Reading a Nanobody Interface on a Helix-Hairpin-Helix Domain, One Substitution at a Time

The target is a helix-hairpin-helix DNA-binding motif class 1 domain-containing protein from an unclassified candidate division Zixibacteria, and the sequence shown may be one domain of it: MSNSQNENRSQDPEFRTSSIHQNPRKKKIDLNSASASELQLLPQIGPALSQRIIDYRKTKGKFQKIEDLMKVSGIGPKTFEKIKDLIIVK

The binder is a nanobody of 121 residues, and this is its starting sequence, the first parent sequence: QVQLVETGGGSVQAGDSLTLSCAASERITDRFTIGWYRQVPGKEREPVAALYVLVEFRNYADSVEGRFTISRDNAKNTMYLRMSSLKPEDTAVYYCAAEEILGGNRRVIYWGQGTQVTVSS

The two are predicted to dock like this:
């Protein structure tokens, strides 16, 4: 699937908020607690990458910030830019 | 076992709008990614739009960005593709798809039968 980073928030039924940060109903995926199958619900994260993320946090310790995701083999800046707003570190 | 049925295709003129619908036989949960694909005869089926349900992230092919919108009505278990500013290049059979993430690295994709969209200049 061609990847567009453009979310169509203006097409949502009628509750337009003044900013994207005011949509608390969007779920973000926590890198430190998510299962491999939950990680696969992100764009561009398939079975192999999801397992590498799990392995990273088990062997190198908890992610401290979302940018640490790029330390996982196979996850570079382009993938990170697509998913950075969909993930969180708790 | 999810069955998908597309409706709403037809013939329109360039510049027109058209909305496709895709009704699912079973509930589409947040363990799904849903999407629309299209196929021109003699070419491979290509992705058009995707909705990553859990994170509510919408992704579009470059050729349709700004003109097409994927959405769904969870209460009606129905997915939509709103197509505006249609061009002759958008002529194709459009398929909805639902991909379920199962445990154990298993994934299953379900396809609809397709609906024809024809855009005349």
């Amino acid at each position: 699937m061609s990847n567009s980073q453009n979310e169509n928030r203006s097409q949502d039924p009628e509750f337009r908020t003044s900013s994207i940060h005011q949509n608390p109903r969007k779920k973000k995926i926590d890198l430190n607690s998510a299962s491999a199958s939950e990680l696969q619900l992100l764009p561009q994260i398939g079975p192999a990458l999801s397992q590498r993320i799990i392995d990273y946090r088990k062997t190198k310790g908890k992610f401290q910030k979302i940018e640490d995701l790029m330390k996982v083999s196979g996850i570079g800046p382009k993938t990170f830019e697509k998913i950075k707003d969909l993930i969180i570190v708790k | 076992q999810v069955q998908l049925v597309e409706t709403g295709g037809g013939s329109v003129q360039a510049g027109d709008s058209l909305t496709l619908s895709c009704a699912a036989s079973e509930r589409i949960t947040d363990r799904f990614t849903i999407g629309w694909y299209r196929q021109v005869p003699g070419k491979e089926r290509e992705p058009v739009a995707a909705l990553y349900v859990l994170v509510e992230f919408r992704n579009y092919a470059d050729s349709v960005e700004g003109r097409f919108t994927i959405s769904r009505d969870n209460a009606k278990n129905t997915m939509y593709l709103r197509m505006s500013s249609l061009k002759p290049e958008d002529t194709a059979v459009y398929y909805c798809a639902a991909e379920e993430i199962l445990g154990g690295n298993r994934r299953v994709i379900y396809w609809g039968q397709g609906t024809q969209v024809t855009v005349s200049s």

Residues are numbered sequentially along each chain as shown. All structures here are modelled, and every change in binding is a computed expectation, not a laboratory measurement.

On the target, the site combines a greasy surface (I29, L41, L42, P43, P47, L86) with polar and charged residues (K26, K27, S37, E38, Q40). The binder meets it with its three variable loops. In CDR1, R31 forms a salt bridge with target E38 and rests on L41. In CDR2, Y52, L54, V55 and F57 cover much of the greasy surface. In CDR3, I101 lies against S37, Q40 and L41, while N105 and R107 reach Q40 and P47. Each step below is compared with the parent sequence, which is replaced only when a variant is predicted to do better.

Does N59G/N105W/R107S leave binding unchanged? In the parent sequence, N59 in CDR2 has no steady target contact. In CDR3, N105 hydrogen-bonds to target Q40 and lies against P47, which R107 also touches.

Prediction: No, binding goes down. The model gives no trustworthy placement for the variant, so its new contacts can't be read. One possible reason is that S107 is too short to cover P47 as arginine does, but the three substitutions aren't separated. The parent sequence stays.

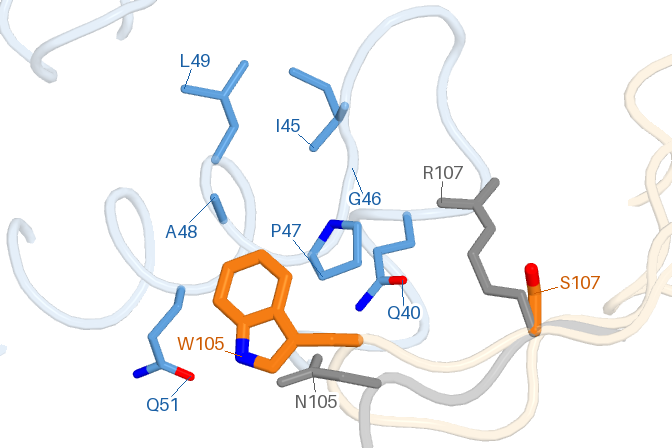
N105W and R107S placed on the parent's pose, near target Q40, G46 and P47. Here and below, any dashes link polar atoms that lie close in one sampled model; a bond that most other predictions lack is treated as absent in the text.

If we introduced A50V/F57Q, should we expect the binder to improve? Both positions are in CDR2. A50 has no steady target contact; F57 sits against target P43 and L86.

Prediction: No, expect a steep decline. The variant's pose is too uncertain to interpret. Glutamine is polar and lacks an aromatic ring, so it probably suits P43 and L86 poorly, though A50V may contribute. The parent sequence is kept.

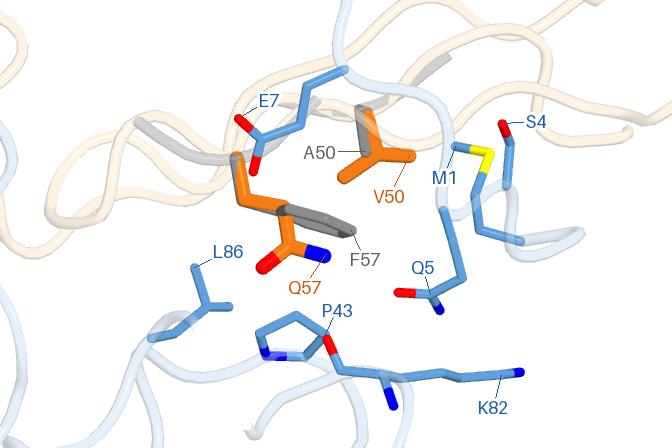
F57Q and A50V placed on the parent's pose, near target P43, K82 and L86.

Does R31H impair binding of this binder to the target? R31, in CDR1, holds the salt bridge with target E38 and also rests on L41.

Prediction: Yes, binding is badly impaired. No dependable pose emerges. Histidine is often uncharged near neutral pH, so it is likely a less reliable partner for E38 than arginine, at least in this parent sequence, which remains unchanged.

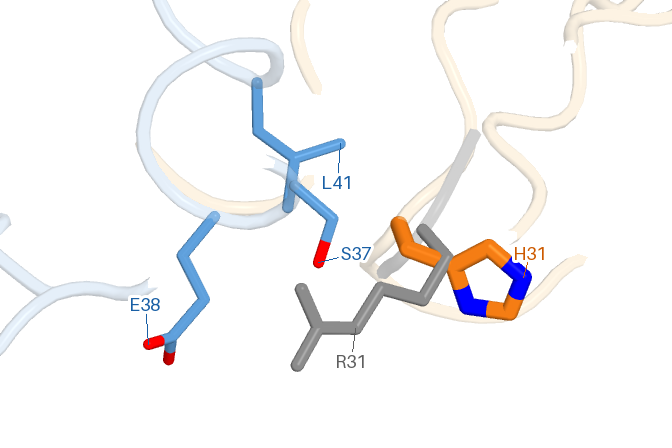
R31H placed on the parent's pose, near target S37, E38 and L41.

Does Y52H/F57Y make this binder a weaker binder of the target? Both residues are in CDR2: Y52 covers target L42 and P43, and F57 covers P43 and L86.

Prediction: Yes, weaker. The model can't place this variant with confidence. Histidine is smaller and more polar than tyrosine, which may suit L42 and P43 less well, but the pair can't be untangled here. Neither substitution is carried forward.

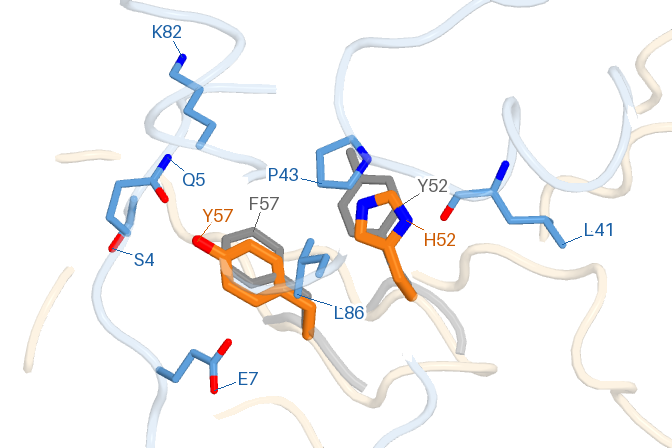
F57Y and Y52H placed on the parent's pose, near target L41, P43 and L86.

Say we engineered Y52W into the binder. Gain, loss, or no real change in binding? Y52 is the CDR2 residue resting on target L42 and P43.

Prediction: No real change. W52 touches the same two residues, although the pose shifts somewhat. Tryptophan is also a large aromatic, which probably explains why the exchange is tolerated. With nothing gained, the parent sequence keeps Y52.

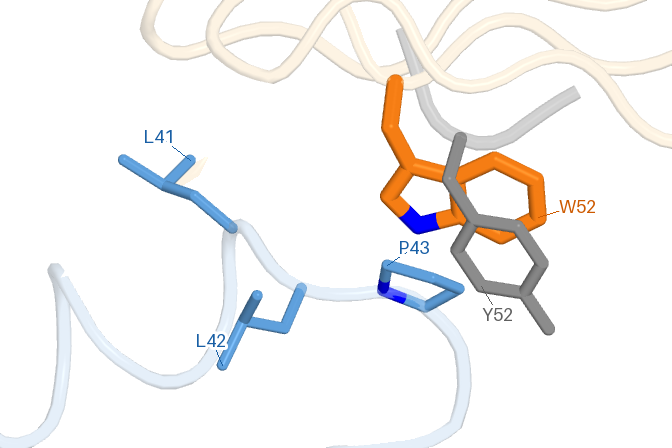
Y52W, near target L41, L42 and P43.

Say whether L54D raises binding. L54, in CDR2, nestles among target K27, I29 and L41.

Prediction: It doesn't; it lowers it by a large margin. The variant has no reliable pose. Aspartate could in principle attract K27, but a small charged side chain is likely a poor replacement for leucine beside I29 and L41. L54 stays in the parent sequence.

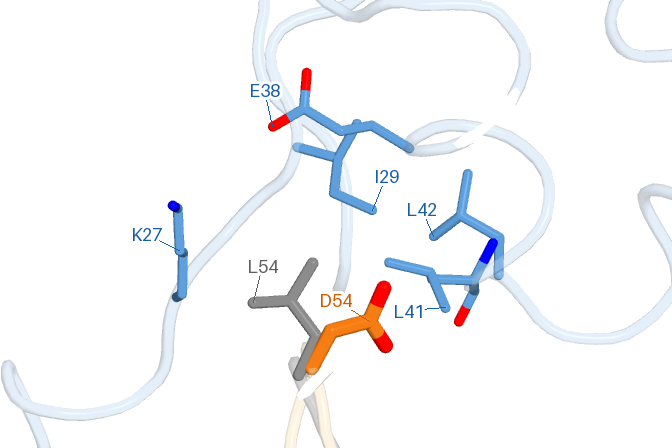
L54D placed on the parent's pose, near target K27, I29 and L41.

Does V55Y leave binding unchanged? V55, also in CDR2, touches target I29 and L86.

Prediction: No, binding goes down sharply. The model doesn't settle on a convincing arrangement. Tyrosine is much larger than valine, so the likeliest problem is lack of room. The parent sequence keeps V55.

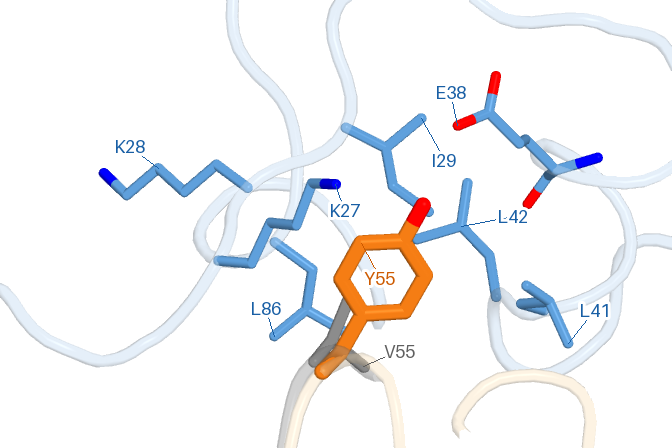
V55Y placed on the parent's pose, near target I29, L41 and L86.

If we introduced Y52V/E56K, should we expect the binder to improve? Y52 rests on target L42 and P43. Its CDR2 neighbour E56 only grazes target K26.

Prediction: No, expect a large decline. The pose is again unreliable. V52 offers less surface than tyrosine and K56 would bring a positive charge toward K26, so either could be at fault. The parent sequence is unaltered.

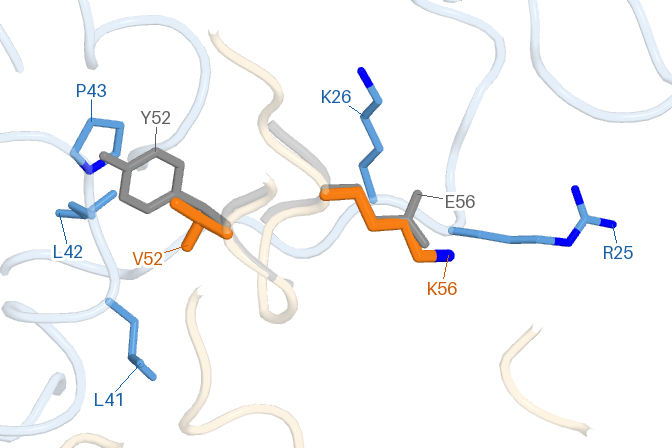
Y52V and E56K placed on the parent's pose, near target K26, L42 and P43.

Does R31L/F57H impair binding of this binder to the target? R31 pairs with target E38 and rests on L41; F57 sits against P43 and L86.

Prediction: Yes, binding is impaired. This time the contacts are readable, in a shifted pose. L31 only brushes L41, H57 still meets P43 and L86, and E56 now lies against K26. Leucine has no charge to offer E38, a plausible cause, though F57H isn't ruled out. Both substitutions are dropped.

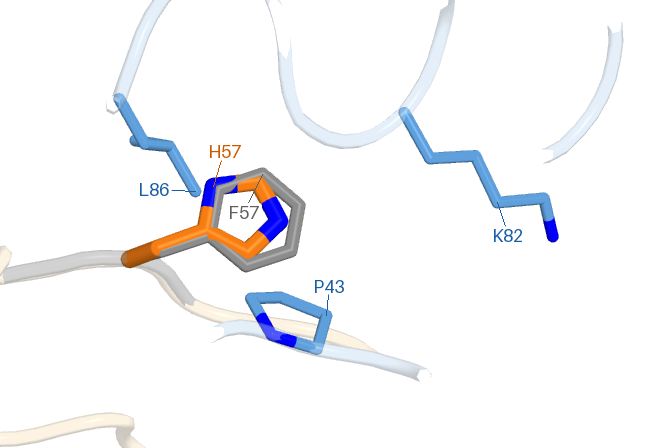
F57H, with the parent laid onto the variant's pose, near target P43, K82 and L86.

Does F57Y/G104P/N105T make this binder a weaker binder of the target? F57 covers target P43 and L86. In CDR3, G104 has no steady target contact, while N105 hydrogen-bonds to Q40 and touches P47.

Prediction: No, a stronger one. The pose is different. Y57 keeps F57's two contacts, T105 has no steady contact, and the backbone of P104 now hydrogen-bonds to Q40. That bond may make up for the one lost with N105, but the gain belongs to the trio. All three substitutions enter the new parent sequence.

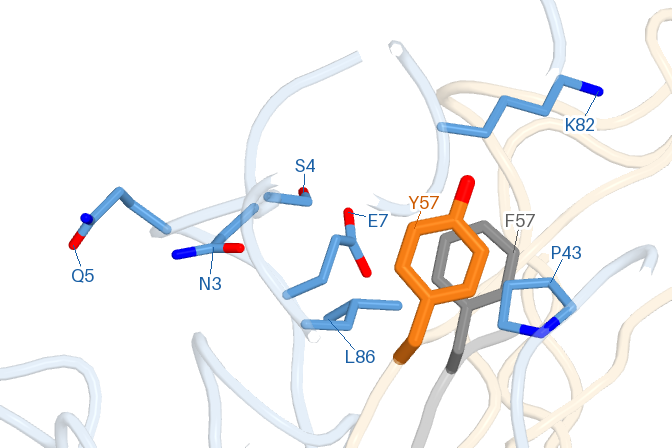
F57Y, near target P43, K82 and L86.

Say we engineered R31H into this new parent sequence. Gain, loss, or no real change in binding? Here R31 makes only light contact with target S37, E38 and L41.

Prediction: No real change. H31 rests on L41 in a slightly shifted pose. The same substitution was costly in the earlier parent sequence; perhaps it costs little here because R31 no longer has a firm salt bridge to lose. R31 is retained.

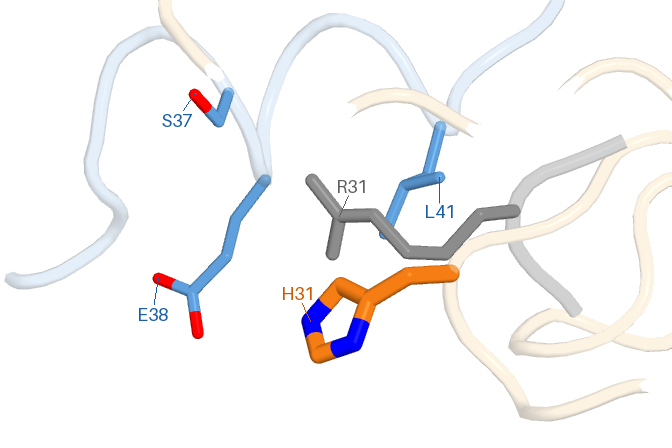
R31H in the new parent sequence, near target S37, E38 and L41.

Say whether R58T raises binding. R58, in CDR2, has no steady target contact.

Prediction: It doesn't; binding is flat. T58 has no steady contact either, though the pose shifts. A residue that does little at the interface probably has little to lose. R58 stays.

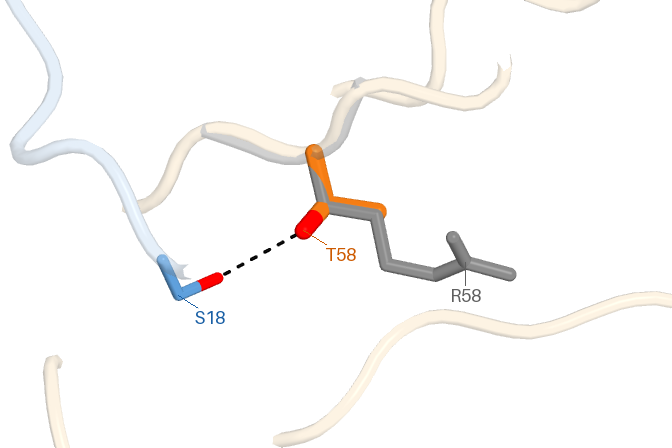
R58T, with the parent laid onto the variant's pose, near target S18.

Does L54R leave binding unchanged? L54 still lies against target K27, I29 and L41.

Prediction: No, binding goes far down. No credible pose results. As with aspartate, a charged side chain likely fits poorly beside I29 and L41, and arginine would also face the like charge of K27. L54 remains.

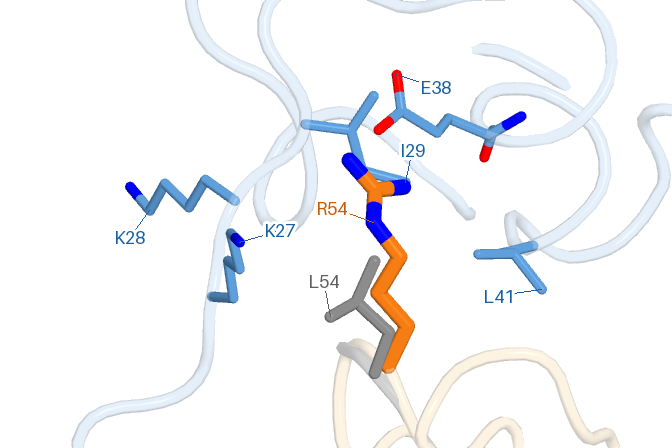
L54R placed on the parent's pose, near target K27, I29 and L41.

If we introduced R31Y/R58Q/I101N, should we expect the binder to improve? R31 lightly touches target S37, E38 and L41, R58 has no steady contact, and I101 in CDR3 sits against S37 and L41.

Prediction: No, expect a severe decline. The variant can't be placed reliably. Polar N101 is probably a poor match for L41, but three substitutions arrive together and none can be singled out. The parent sequence stands.

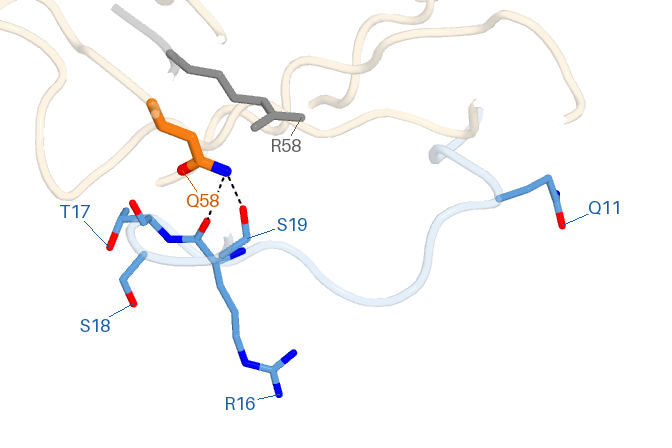
R58Q, near target Q11, T17 and S18.

Does V53I impair binding of this binder to the target? V53, in CDR2, has no steady target contact.

Prediction: No, it improves binding. I53 makes no steady contact either, and the pose shifts. The contacts don't explain the gain. I53 joins the parent sequence.

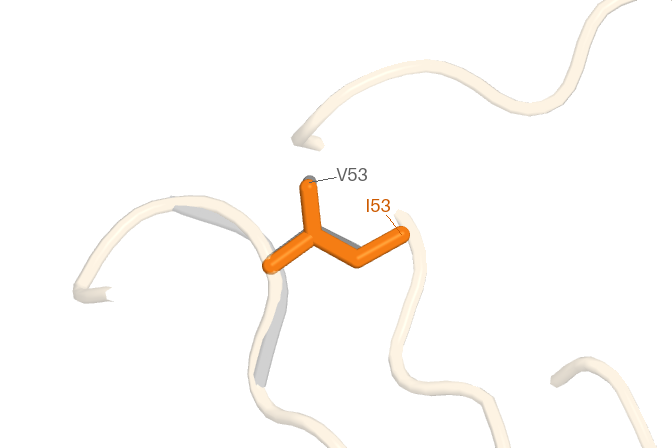
V53I, with no target residue close enough to be drawn.

Does T33I/I109T make this binder a weaker binder of the target? Neither T33 in CDR1 nor I109 in CDR3 has a steady target contact.

Prediction: No, a stronger one. I33 now lightly touches target Q40, T109 remains without steady contact, and the pose shifts. A backbone hydrogen bond from binder G103 to S37 is lost, so the contacts don't account for the improvement. Both substitutions are carried forward together.

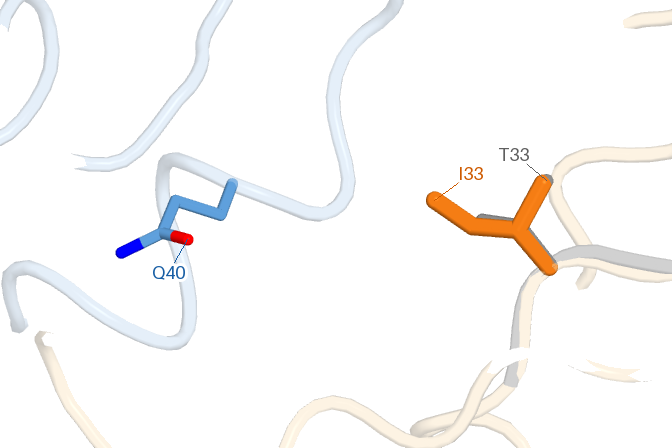
T33I, near target Q40.

The best design overall is therefore the one carrying T33I, V53I, F57Y, G104P, N105T and I109T, predicted to bind far better than the starting sequence: QVQLVETGGGSVQAGDSLTLSCAASERITDRFIIGWYRQVPGKEREPVAALYILVEYRNYADSVEGRFTISRDNAKNTMYLRMSSLKPEDTAVYYCAAEEILGPTRRVTYWGQGTQVTVSS

Its modelled interface is confident. R31 again has its salt bridge with target E38, E56 lies against K26, the backbone of P104 hydrogen-bonds to Q40, and R107 both hydrogen-bonds to Q40 and covers P47.

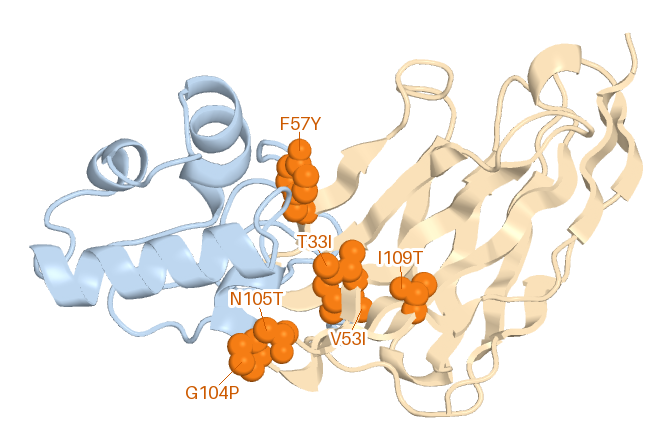
The whole final complex, target pale blue and binder pale orange, with the side chains that differ from the start shown as orange spheres.

What does this target want from a binder? The predictions favor a greasy CDR2 centre. Position 54 should be leucine beside I29 and L41, since a charge of either sign is costly there. Position 55 should stay small and greasy, as valine is. Position 52 favors a large aromatic, tyrosine or tryptophan, over L42 and P43; histidine and valine appear only in losing combinations. Position 57 accepts phenylalanine or tyrosine against P43 and L86, while glutamine and histidine fare poorly in company with other changes.

Around that centre, charge should complement the target: arginine at 31 toward E38, though its value depends on the pose, and glutamate rather than lysine at 56 near K26. In CDR3, keep I101 against L41 and R107 near Q40 and P47, with the caution that neither was tested alone. P104 with T105 is favored as part of a group. Finally, V53I shows that a residue without steady contact can still matter, for reasons the contacts leave open.